Researcher: The target is an acyltransferase from Leptospira, possibly just one domain of it: MGRLYLYGADGEIRIGNDCSINTNVVVGGSGGLISIGNDVLIGPNVVLRTADHGTELGELMRKQRHKRGTIIIEDDVWIASNVVVTKDVKISVGSVIAAGAVVTRDTEPYSVNAGIPAKKIGMRRK

The starting binder is a nanobody, numbered sequentially rather than by an antibody scheme: QVQLQESGGGLVQAGGSLRLSCAASGSLSSESIVGWYRQAPGKQREFVAISYEDNIIAAGSVKGRFTISRDNAKNTVYLQMNSLEPEDTAVYYCNVLPDYREYWGQGTQVTVSA

The two are predicted to dock like this:
């Protein structure tokens, strides 16, 4: 059974057509925008984090301030299992993200990306 | 559809070597993303090494010690593990992304004793 978990209050999630979102996908944090295009595949246990805790740690936990951000996942993207995508990342059209990657920067269109932090390791074949 | 079976794990002393194999039941194309991952007790599964076409990436903790390779004619992915350390103790999993589908093996235990 797939579950989509939303945390935070003021976020917006847009999802296009013909997407497959697998089990235990966690979306958001404390608000922000997640935009998912068409024909996107998202594997299990993927985390899309639109916010981090603020830079004020410790004694400020009771008034926690999350920095809001945006995640854009364009059309024809495939995100494999156990991937983490951090805020302010665009996963460009046709990208593939291998299992277990942590994506902290934008990807190139039609690129294959892997590792922690994710790096381009190739391009999809024509 | 593809089924994956890992083998070659076992108990080894620190400083030793092991070679893991992952046999795929279906054909592996050159376009498949293949990888090895590991999970130690109480930890999340982490990437170890991944190969796509002629390019390889390895986790920093194993770089220079572990090498992923594959033999597409035998539909087999390998992980050569050298200079093993106790911290390498984990269940090792094979992962293959041959198209829009993702496949995992059942895992093989590697235990490195001091």
């Amino acid at each position: 059974m797939g579950r989509l978990y939303l945390y935070g209050a003021d976020g917006e999630i847009r999802i296009g057509n013909d997407c497959s979102i697998n089990t235990n996908v966690v979306v958001g944090g404390s608000g922000g925008l997640i935009s998912i295009g068409n024909d996107v595949l998202i594997g299990p246990n993927v985390v899309l984090r639109t916010a981090d805790h603020g830079t004020e740690l410790g004694e400020l936990m009771r008034k926690q301030r999350h920095k809001r951000g945006t995640i854009i996942i364009e059309d024809d993207v495939w995100i494999a299992s156990n991937v983490v995508v951090t805020k302010d990342v665009k996963i460009s059209v046709g990208s593939v993200i291998a299992a277990g990657a942590v994506v902290t920067r934008d990807t190139e269109p039609y690129s294959v990306n892997a590792g922690i932090p994710a790096k381009k390791i190739g391009m999809r074949r024509k | 559809q593809v089924q994956l079976q890992e083998s070659g794990g076992g108990l080894v002393q620190a400083g030793g070597s092991l070679r893991l194999s992952c046999a795929a039941s279906g054909s592996l194309s050159s376009e498949s993303i293949v990888g090895w991952y590991r999970q130690a007790p109480g930890k999340q599964r982490e990437f170890v090494a991944i190969s796509y076409e002629d390019n390889i990436i390895a986790a920093g903790s194993v770089k220079g010690r572990f090498t992923i390779s594959r033999d597409n004619a035998k539909n087999t992915v390998y992980l050569q593990m050298n200079s093993l350390e106790p911290e390498d103790t984990a269940v090792y999993y094979c992962n293959v992304l041959p198209d829009y589908r993702e496949y995992w093996g059942q895992g093989t235990q590697v235990t490195v004793s001091a």

Where do they meet?

Modeller: On target strands carrying V112, A114 and I121 to M123, and loops carrying L41, W78, S81, A99 and R125. All three binder CDRs take part, with framework residues Y37, F47 and W104. Every structure and outcome here is computed, and none is measured.

Researcher: Take E53Y+D99M. E53 in CDR2 grazes target R125, and D99 in CDR3 grazes target W78. How does affinity compare with the start?

Modeller: It is predicted to be lower, so the start remains the incumbent, our best design so far. Y53 settles against R125, while binder E31 loses its packing and salt bridge there. That trade may be the cost, though neither mutation is tested alone.

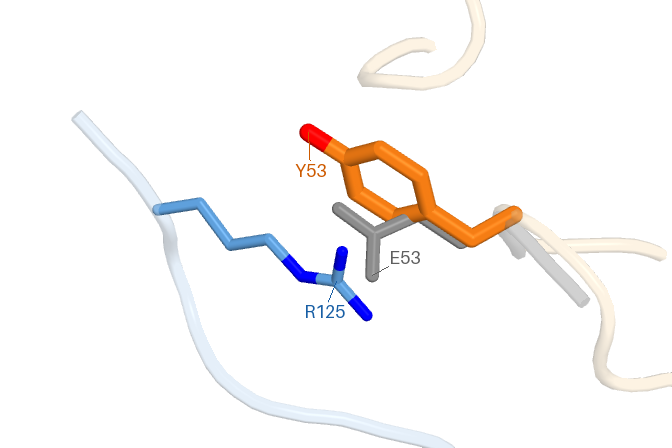
E53Y beside target R125, with the old side chain gray, the new one orange and the target blue. Only one of the repeated predictions is pictured each time, with dashes for its possible hydrogen bonds; only those that persist from model to model count as bonds in the text.

Researcher: Y100 in CDR3 rests on target L41. What does Y100L do to predicted binding?

Modeller: Decline. Leucine still meets L41, so hydrophobic contact there alone seems insufficient to replace tyrosine.

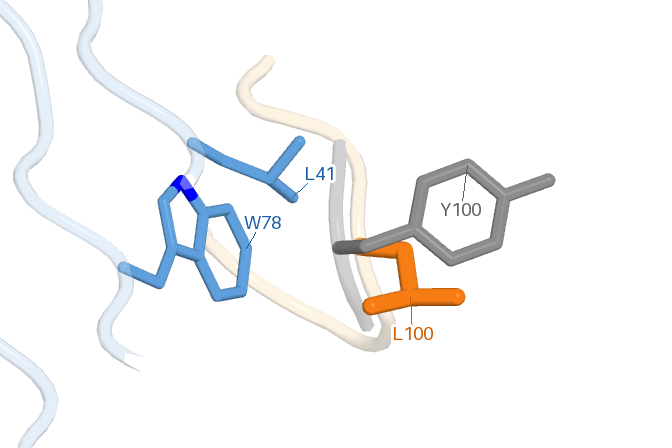
Y100L with target L41 and W78.

Researcher: Is Y100R, replacing that same tyrosine, affinity-enhancing, reducing or neutral?

Modeller: Enhancing, in the prediction, and it becomes the incumbent. Arginine keeps target L41, adds packing on W78, hydrogen-bonds to the D39 backbone and forms a salt bridge with D76. Its long stem and charged tip probably suit this hydrophobic patch with an acidic edge.

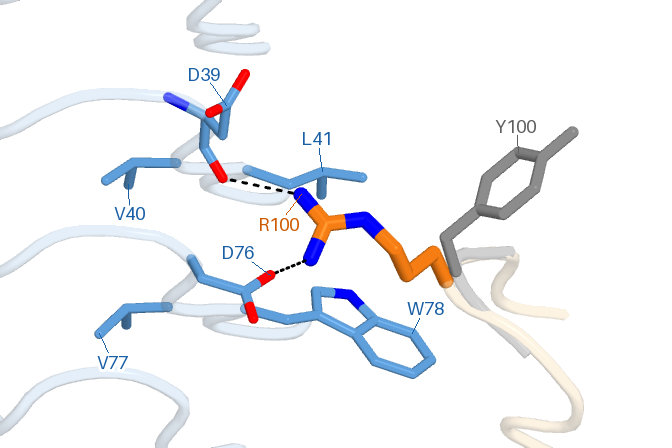
Y100R with target D39, L41, D76 and W78.

Researcher: Y52 in CDR2 lies across target V112, I121, G122 and M123, hydrogen-bonding to the M123 backbone. Does Y52K undermine the incumbent?

Modeller: Yes, predicted binding falls sharply. Lysine retains V112 and the hydrogen bond but loses the remaining packing, suggesting that the ring's broad face matters. Elsewhere, binder N55 gains packing on target I121, and binder R100 sits near the like-charged target R124.

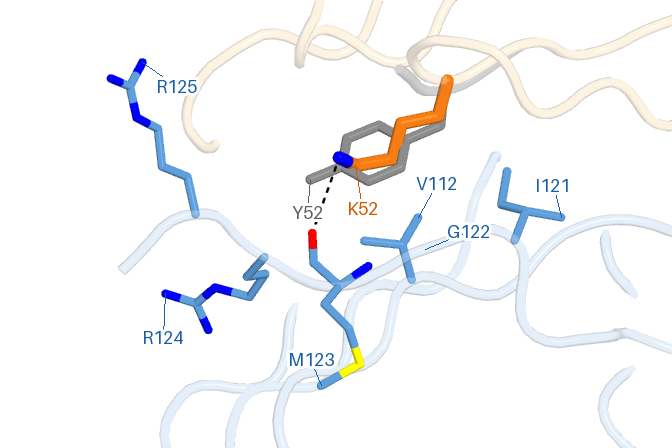
Y52K with target V112 and I121 to R125.

Researcher: Imagine Y52F+R101N, changing that tyrosine and a CDR3 arginine that brushes target W78. How does affinity compare?

Modeller: It is modelled as lower than the incumbent's. F52 preserves the packing without the hydrogen bond, and N101 still brushes W78. This mutant cannot tell us which change is responsible.

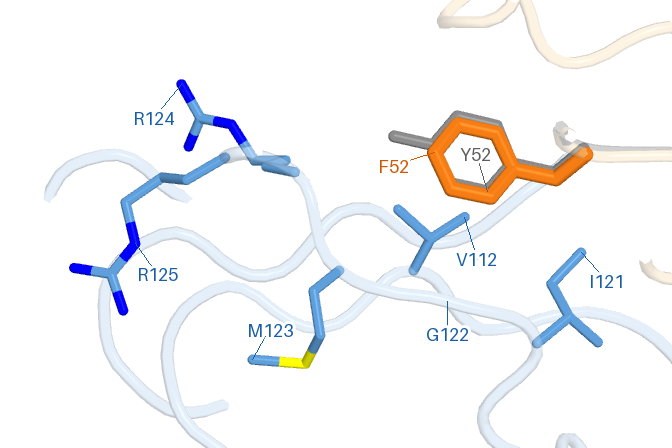
Y52F with target V112 and I121 to R125.

Researcher: Give me a brief verdict on Y52V, at the same strand contact.

Modeller: A steep predicted decline. No reliable bound arrangement emerges, so there are no new contacts to read. Valine may be too small to span the patch.

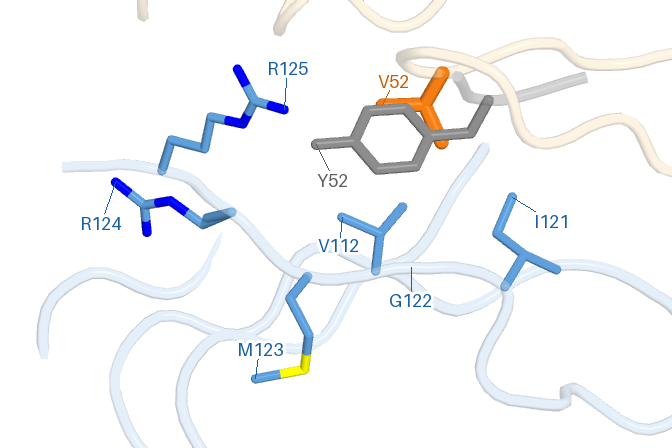
Y52V with target V112 and I121 to R125.

Researcher: How would you categorise Y52N+N95T? Besides the tyrosine, it changes N95 in CDR3, which skims target A99.

Modeller: Strongly affinity-reducing, as computed, and the binder's placement is uncertain. Losing the ring is a plausible cause, given the lysine and valine mutants, but N95T may contribute.

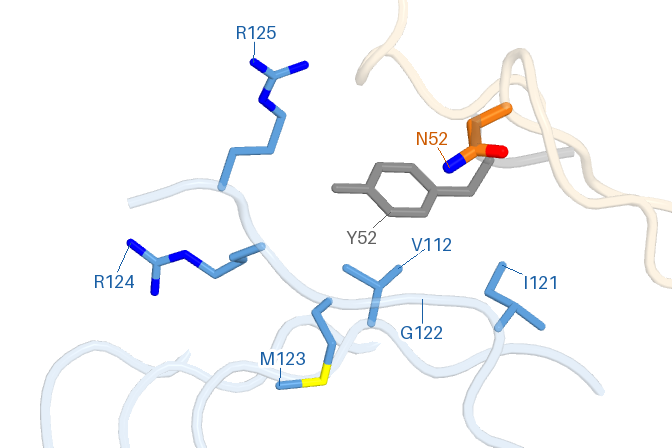
Y52N laid onto the incumbent's pose, with target V112 and I121 to R125.

Researcher: I33 in CDR1 sits against target V112, and binder R101 brushes target W78. Does I33H+R101Y undermine the incumbent or build on it?

Modeller: It is predicted to undermine it badly, leaving no dependable pose. Polar histidine may fit poorly against valine, but its effect cannot be separated from the tyrosine's.

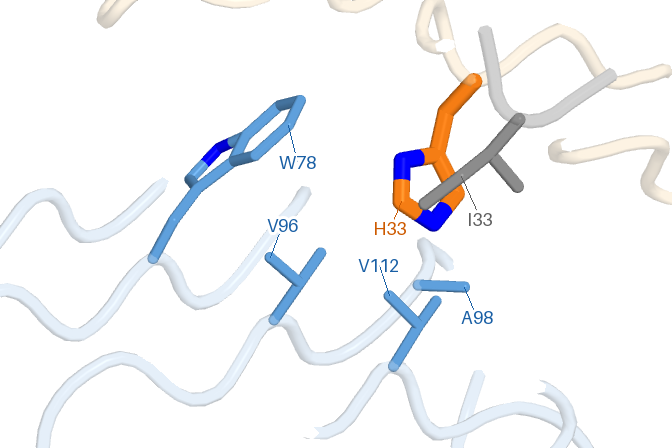
I33H with target W78, V96, A98 and V112.

Researcher: A58 in CDR2 has no consistent target contact. If the only difference is A58Y, where does affinity stand?

Modeller: Expected affinity is comparable, and the incumbent stays. Y58 finds no steady partner either. Binder N55 gains packing on target I121, while binder Y52 loses its packing on target M123.

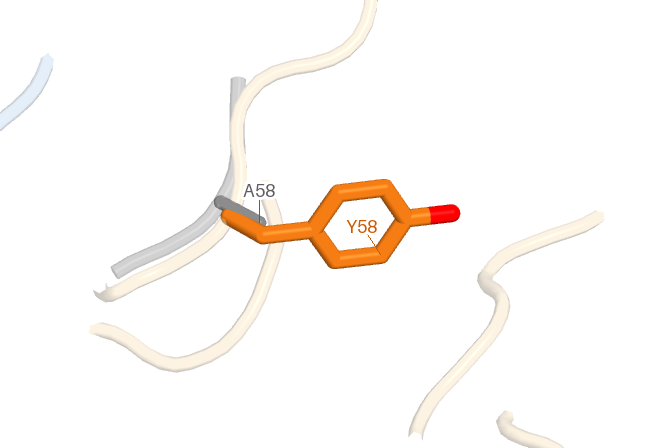
A58Y, with no target residue near enough to draw.

Researcher: What is the predicted consequence of R101K, at that light contact with target W78?

Modeller: None, approximately, so it is not kept. Lysine preserves both the positive charge and the marginal contact, which probably explains the similarity.

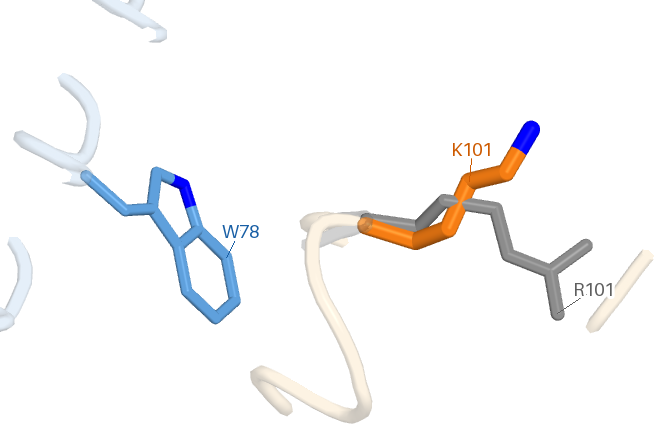
R101K with target W78.

Researcher: Categorise Y52F+P98Q. Y52 has its strand packing and hydrogen bond, while P98 in CDR3 makes no lasting contact.

Modeller: Affinity-enhancing, by prediction, so both mutations join Y100R in the incumbent. F52 keeps the packing without the hydrogen bond, and Q98 just reaches target W78. Binder I33 and N55 gain packing on target V96 and I121, respectively. Binder R100 loses its W78 packing, and binder W104 its hydrogen bond to target S81.

These contacts don't clearly explain the gain. Since Y52F fares worse alongside R101N, the accompanying mutation evidently matters, but neither change here can take sole credit.

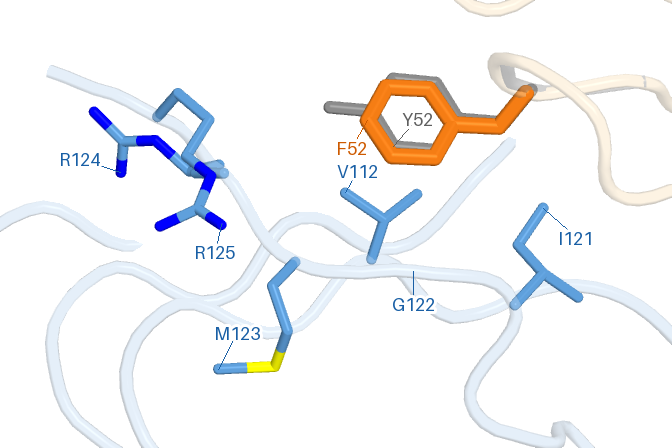
Y52F with target V112 and I121 to R125.

Researcher: E102 in CDR3 lies against target A80 and S81, hydrogen-bonding to the serine's backbone and side chain. Does E102D undermine what the incumbent does well?

Modeller: Yes, modelled binding weakens. Aspartate keeps the hydrogen bonds but loses the packing, so glutamate's extra methylene appears useful.

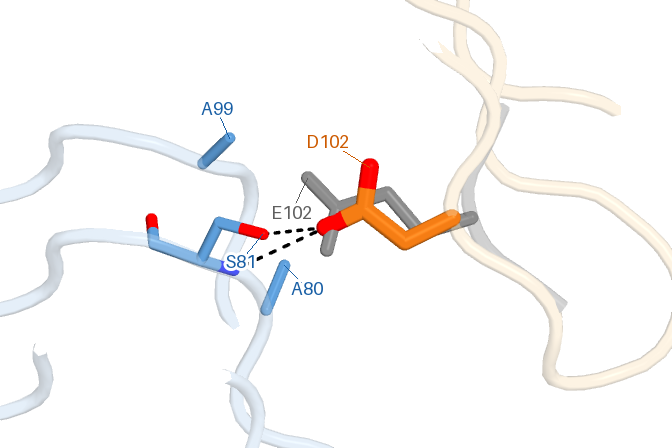
E102D with target A80, S81 and A99.

Researcher: Consider D54E+I57D in CDR2. D54 has no regular partner, while I57 rests on target A114, K119 and I121. How does affinity compare?

Modeller: It is predicted to be roughly unchanged, and the incumbent stands. E54 stays unengaged. D57 gives up A114 and I121 but adds a salt bridge to K119, perhaps compensating. Binder I50 gains packing on target I121 as binder N55 loses it.

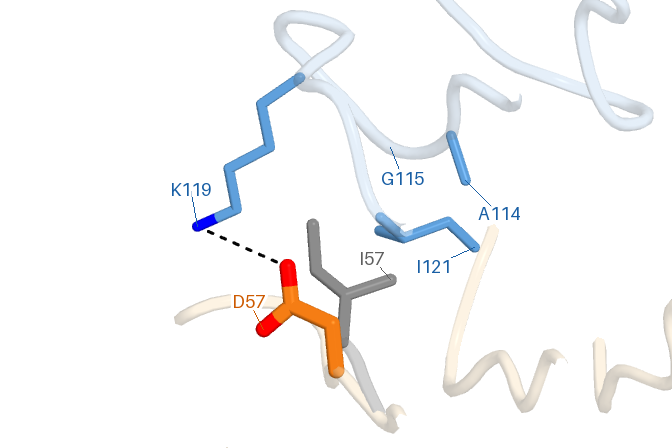
I57D with target A114, G115, K119 and I121.

Researcher: E31 in CDR1 leans on target R125, and L97 in CDR3 on target W78, A80 and A98. Your short verdict on E31K+L97W?

Modeller: A large computed decline, with no trustworthy placement. Lysine could repel R125, and tryptophan could crowd the space leucine fills. Either or both may be responsible.

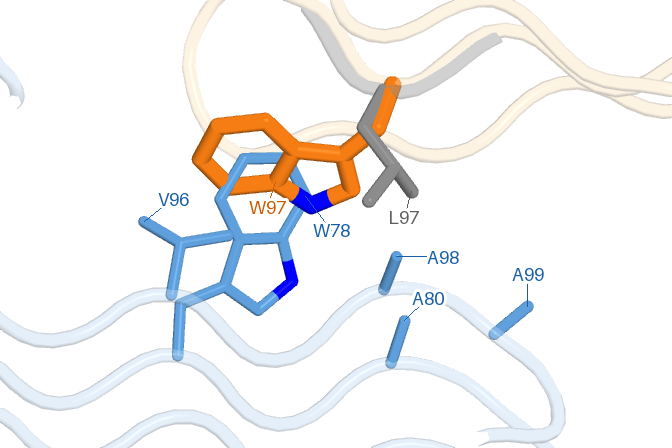
L97W laid onto the incumbent's pose, with target W78, A80, V96, A98 and A99.

Researcher: Which category fits I57Y, replacing the isoleucine on target A114, K119 and I121?

Modeller: Affinity-neutral in the prediction, so it is not carried forward. Tyrosine retains those contacts, adds target G115 and hydrogen-bonds to the backbones of I116 and P117. Why these additions bring no gain is unclear.

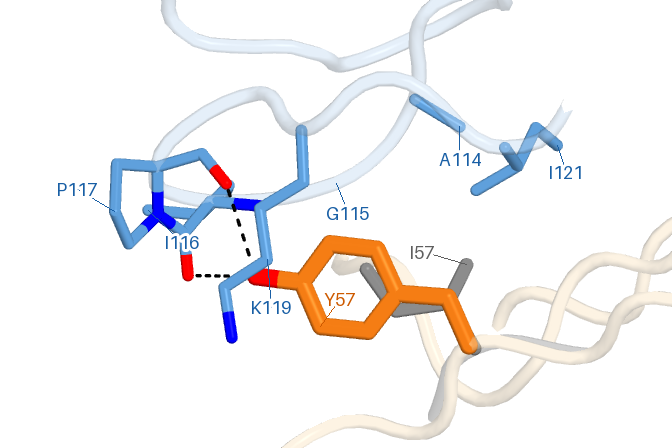
I57Y with target A114 to P117, K119 and I121.

Researcher: Does R101P, at the arginine grazing target W78, undermine the incumbent, keep pace or build on it?

Modeller: It undermines predicted binding. Proline still grazes W78, and binder R100 even regains packing there, so the contacts don't explain the loss. Proline may constrain the CDR3 backbone unfavorably.

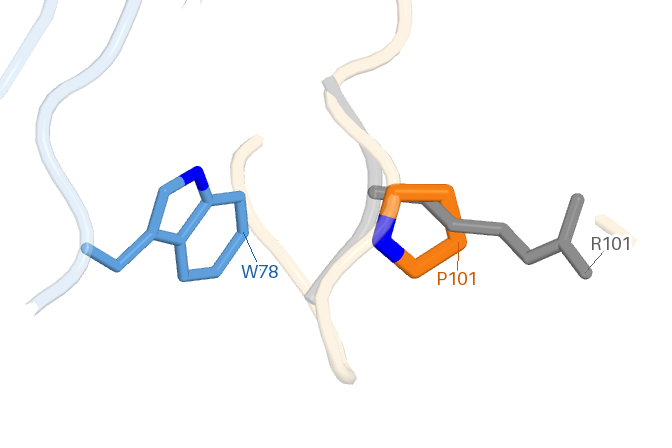
R101P with target W78.

Researcher: Binder I33 contacts target V96 and V112, and binder I57 contacts target A114, K119 and I121. How does I33T+I57K compare?

Modeller: Its expected affinity is lower. T33 loses V96 and hardly reaches V112, while K57 keeps A114 and I121 but loses K119. Reduced hydrophobic packing and repulsion between the lysines are both plausible causes.

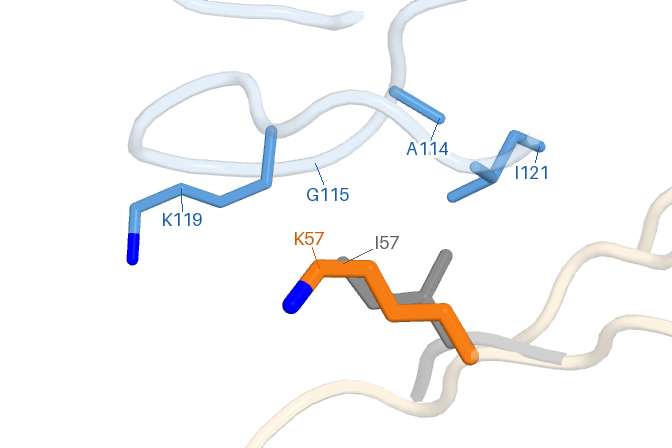
I57K with target A114, G115, K119 and I121.

Researcher: Binder F52 covers target V112, I121, G122 and M123. A verdict on the predicted effect of F52I?

Modeller: Decline. Isoleucine holds V112 and I121 but loses G122 and M123, again suggesting that this patch suits a flat ring.

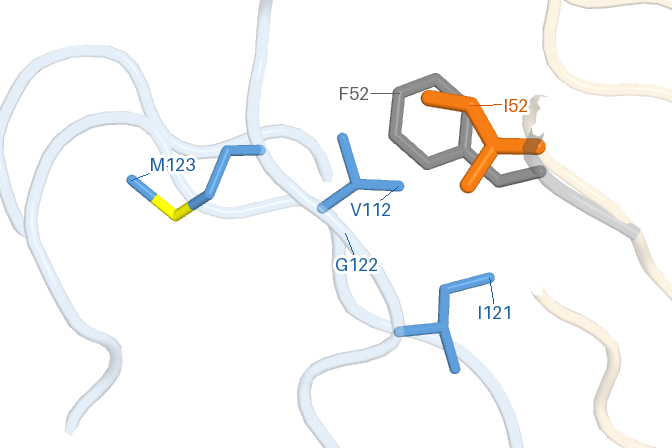
F52I with target V112, I121, G122 and M123.

Researcher: Which design is best overall?

Modeller: The one carrying Y52F+P98Q+Y100R. It is predicted to bind far better than the start, with a confidently modelled interface: QVQLQESGGGLVQAGGSLRLSCAASGSLSSESIVGWYRQAPGKQREFVAISFEDNIIAAGSVKGRFTISRDNAKNTVYLQMNSLEPEDTAVYYCNVLQDRREYWGQGTQVTVSA

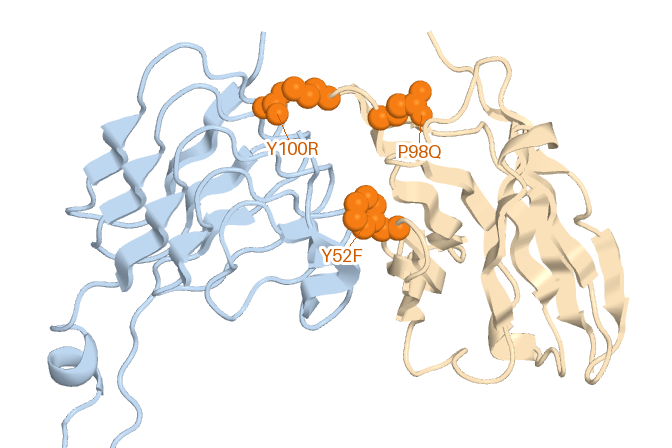
The whole final complex, with the target pale blue, the binder pale orange and the side chains changed by Y52F+P98Q+Y100R as orange spheres.

Researcher: What does this target want from a binder?

Modeller: The predictions favor an aromatic ring at binder position 52, spanning target V112 and I121 to M123, with the hydroxyl dispensable at least alongside Q98. They favor arginine at 100, reaching past target L41 to D39 and D76, and glutamate over aspartate at 102, against target A80 and S81.

They also support keeping binder E31, I33 and L97, though that evidence comes from paired mutations. Binder Y37, F47, I50, N55 and W104 complete the interface but are untested. Position 57 is more permissive, accepting tyrosine or, alongside D54E, aspartate, while 58 accepts tyrosine and 101 accepts lysine.

The predictions argue against non-aromatic residues at 52, leucine at 100 and proline at 101. More tentatively, they disfavor polar residues at 33, extra bulk at 97, and positive charges facing target K119 or R125.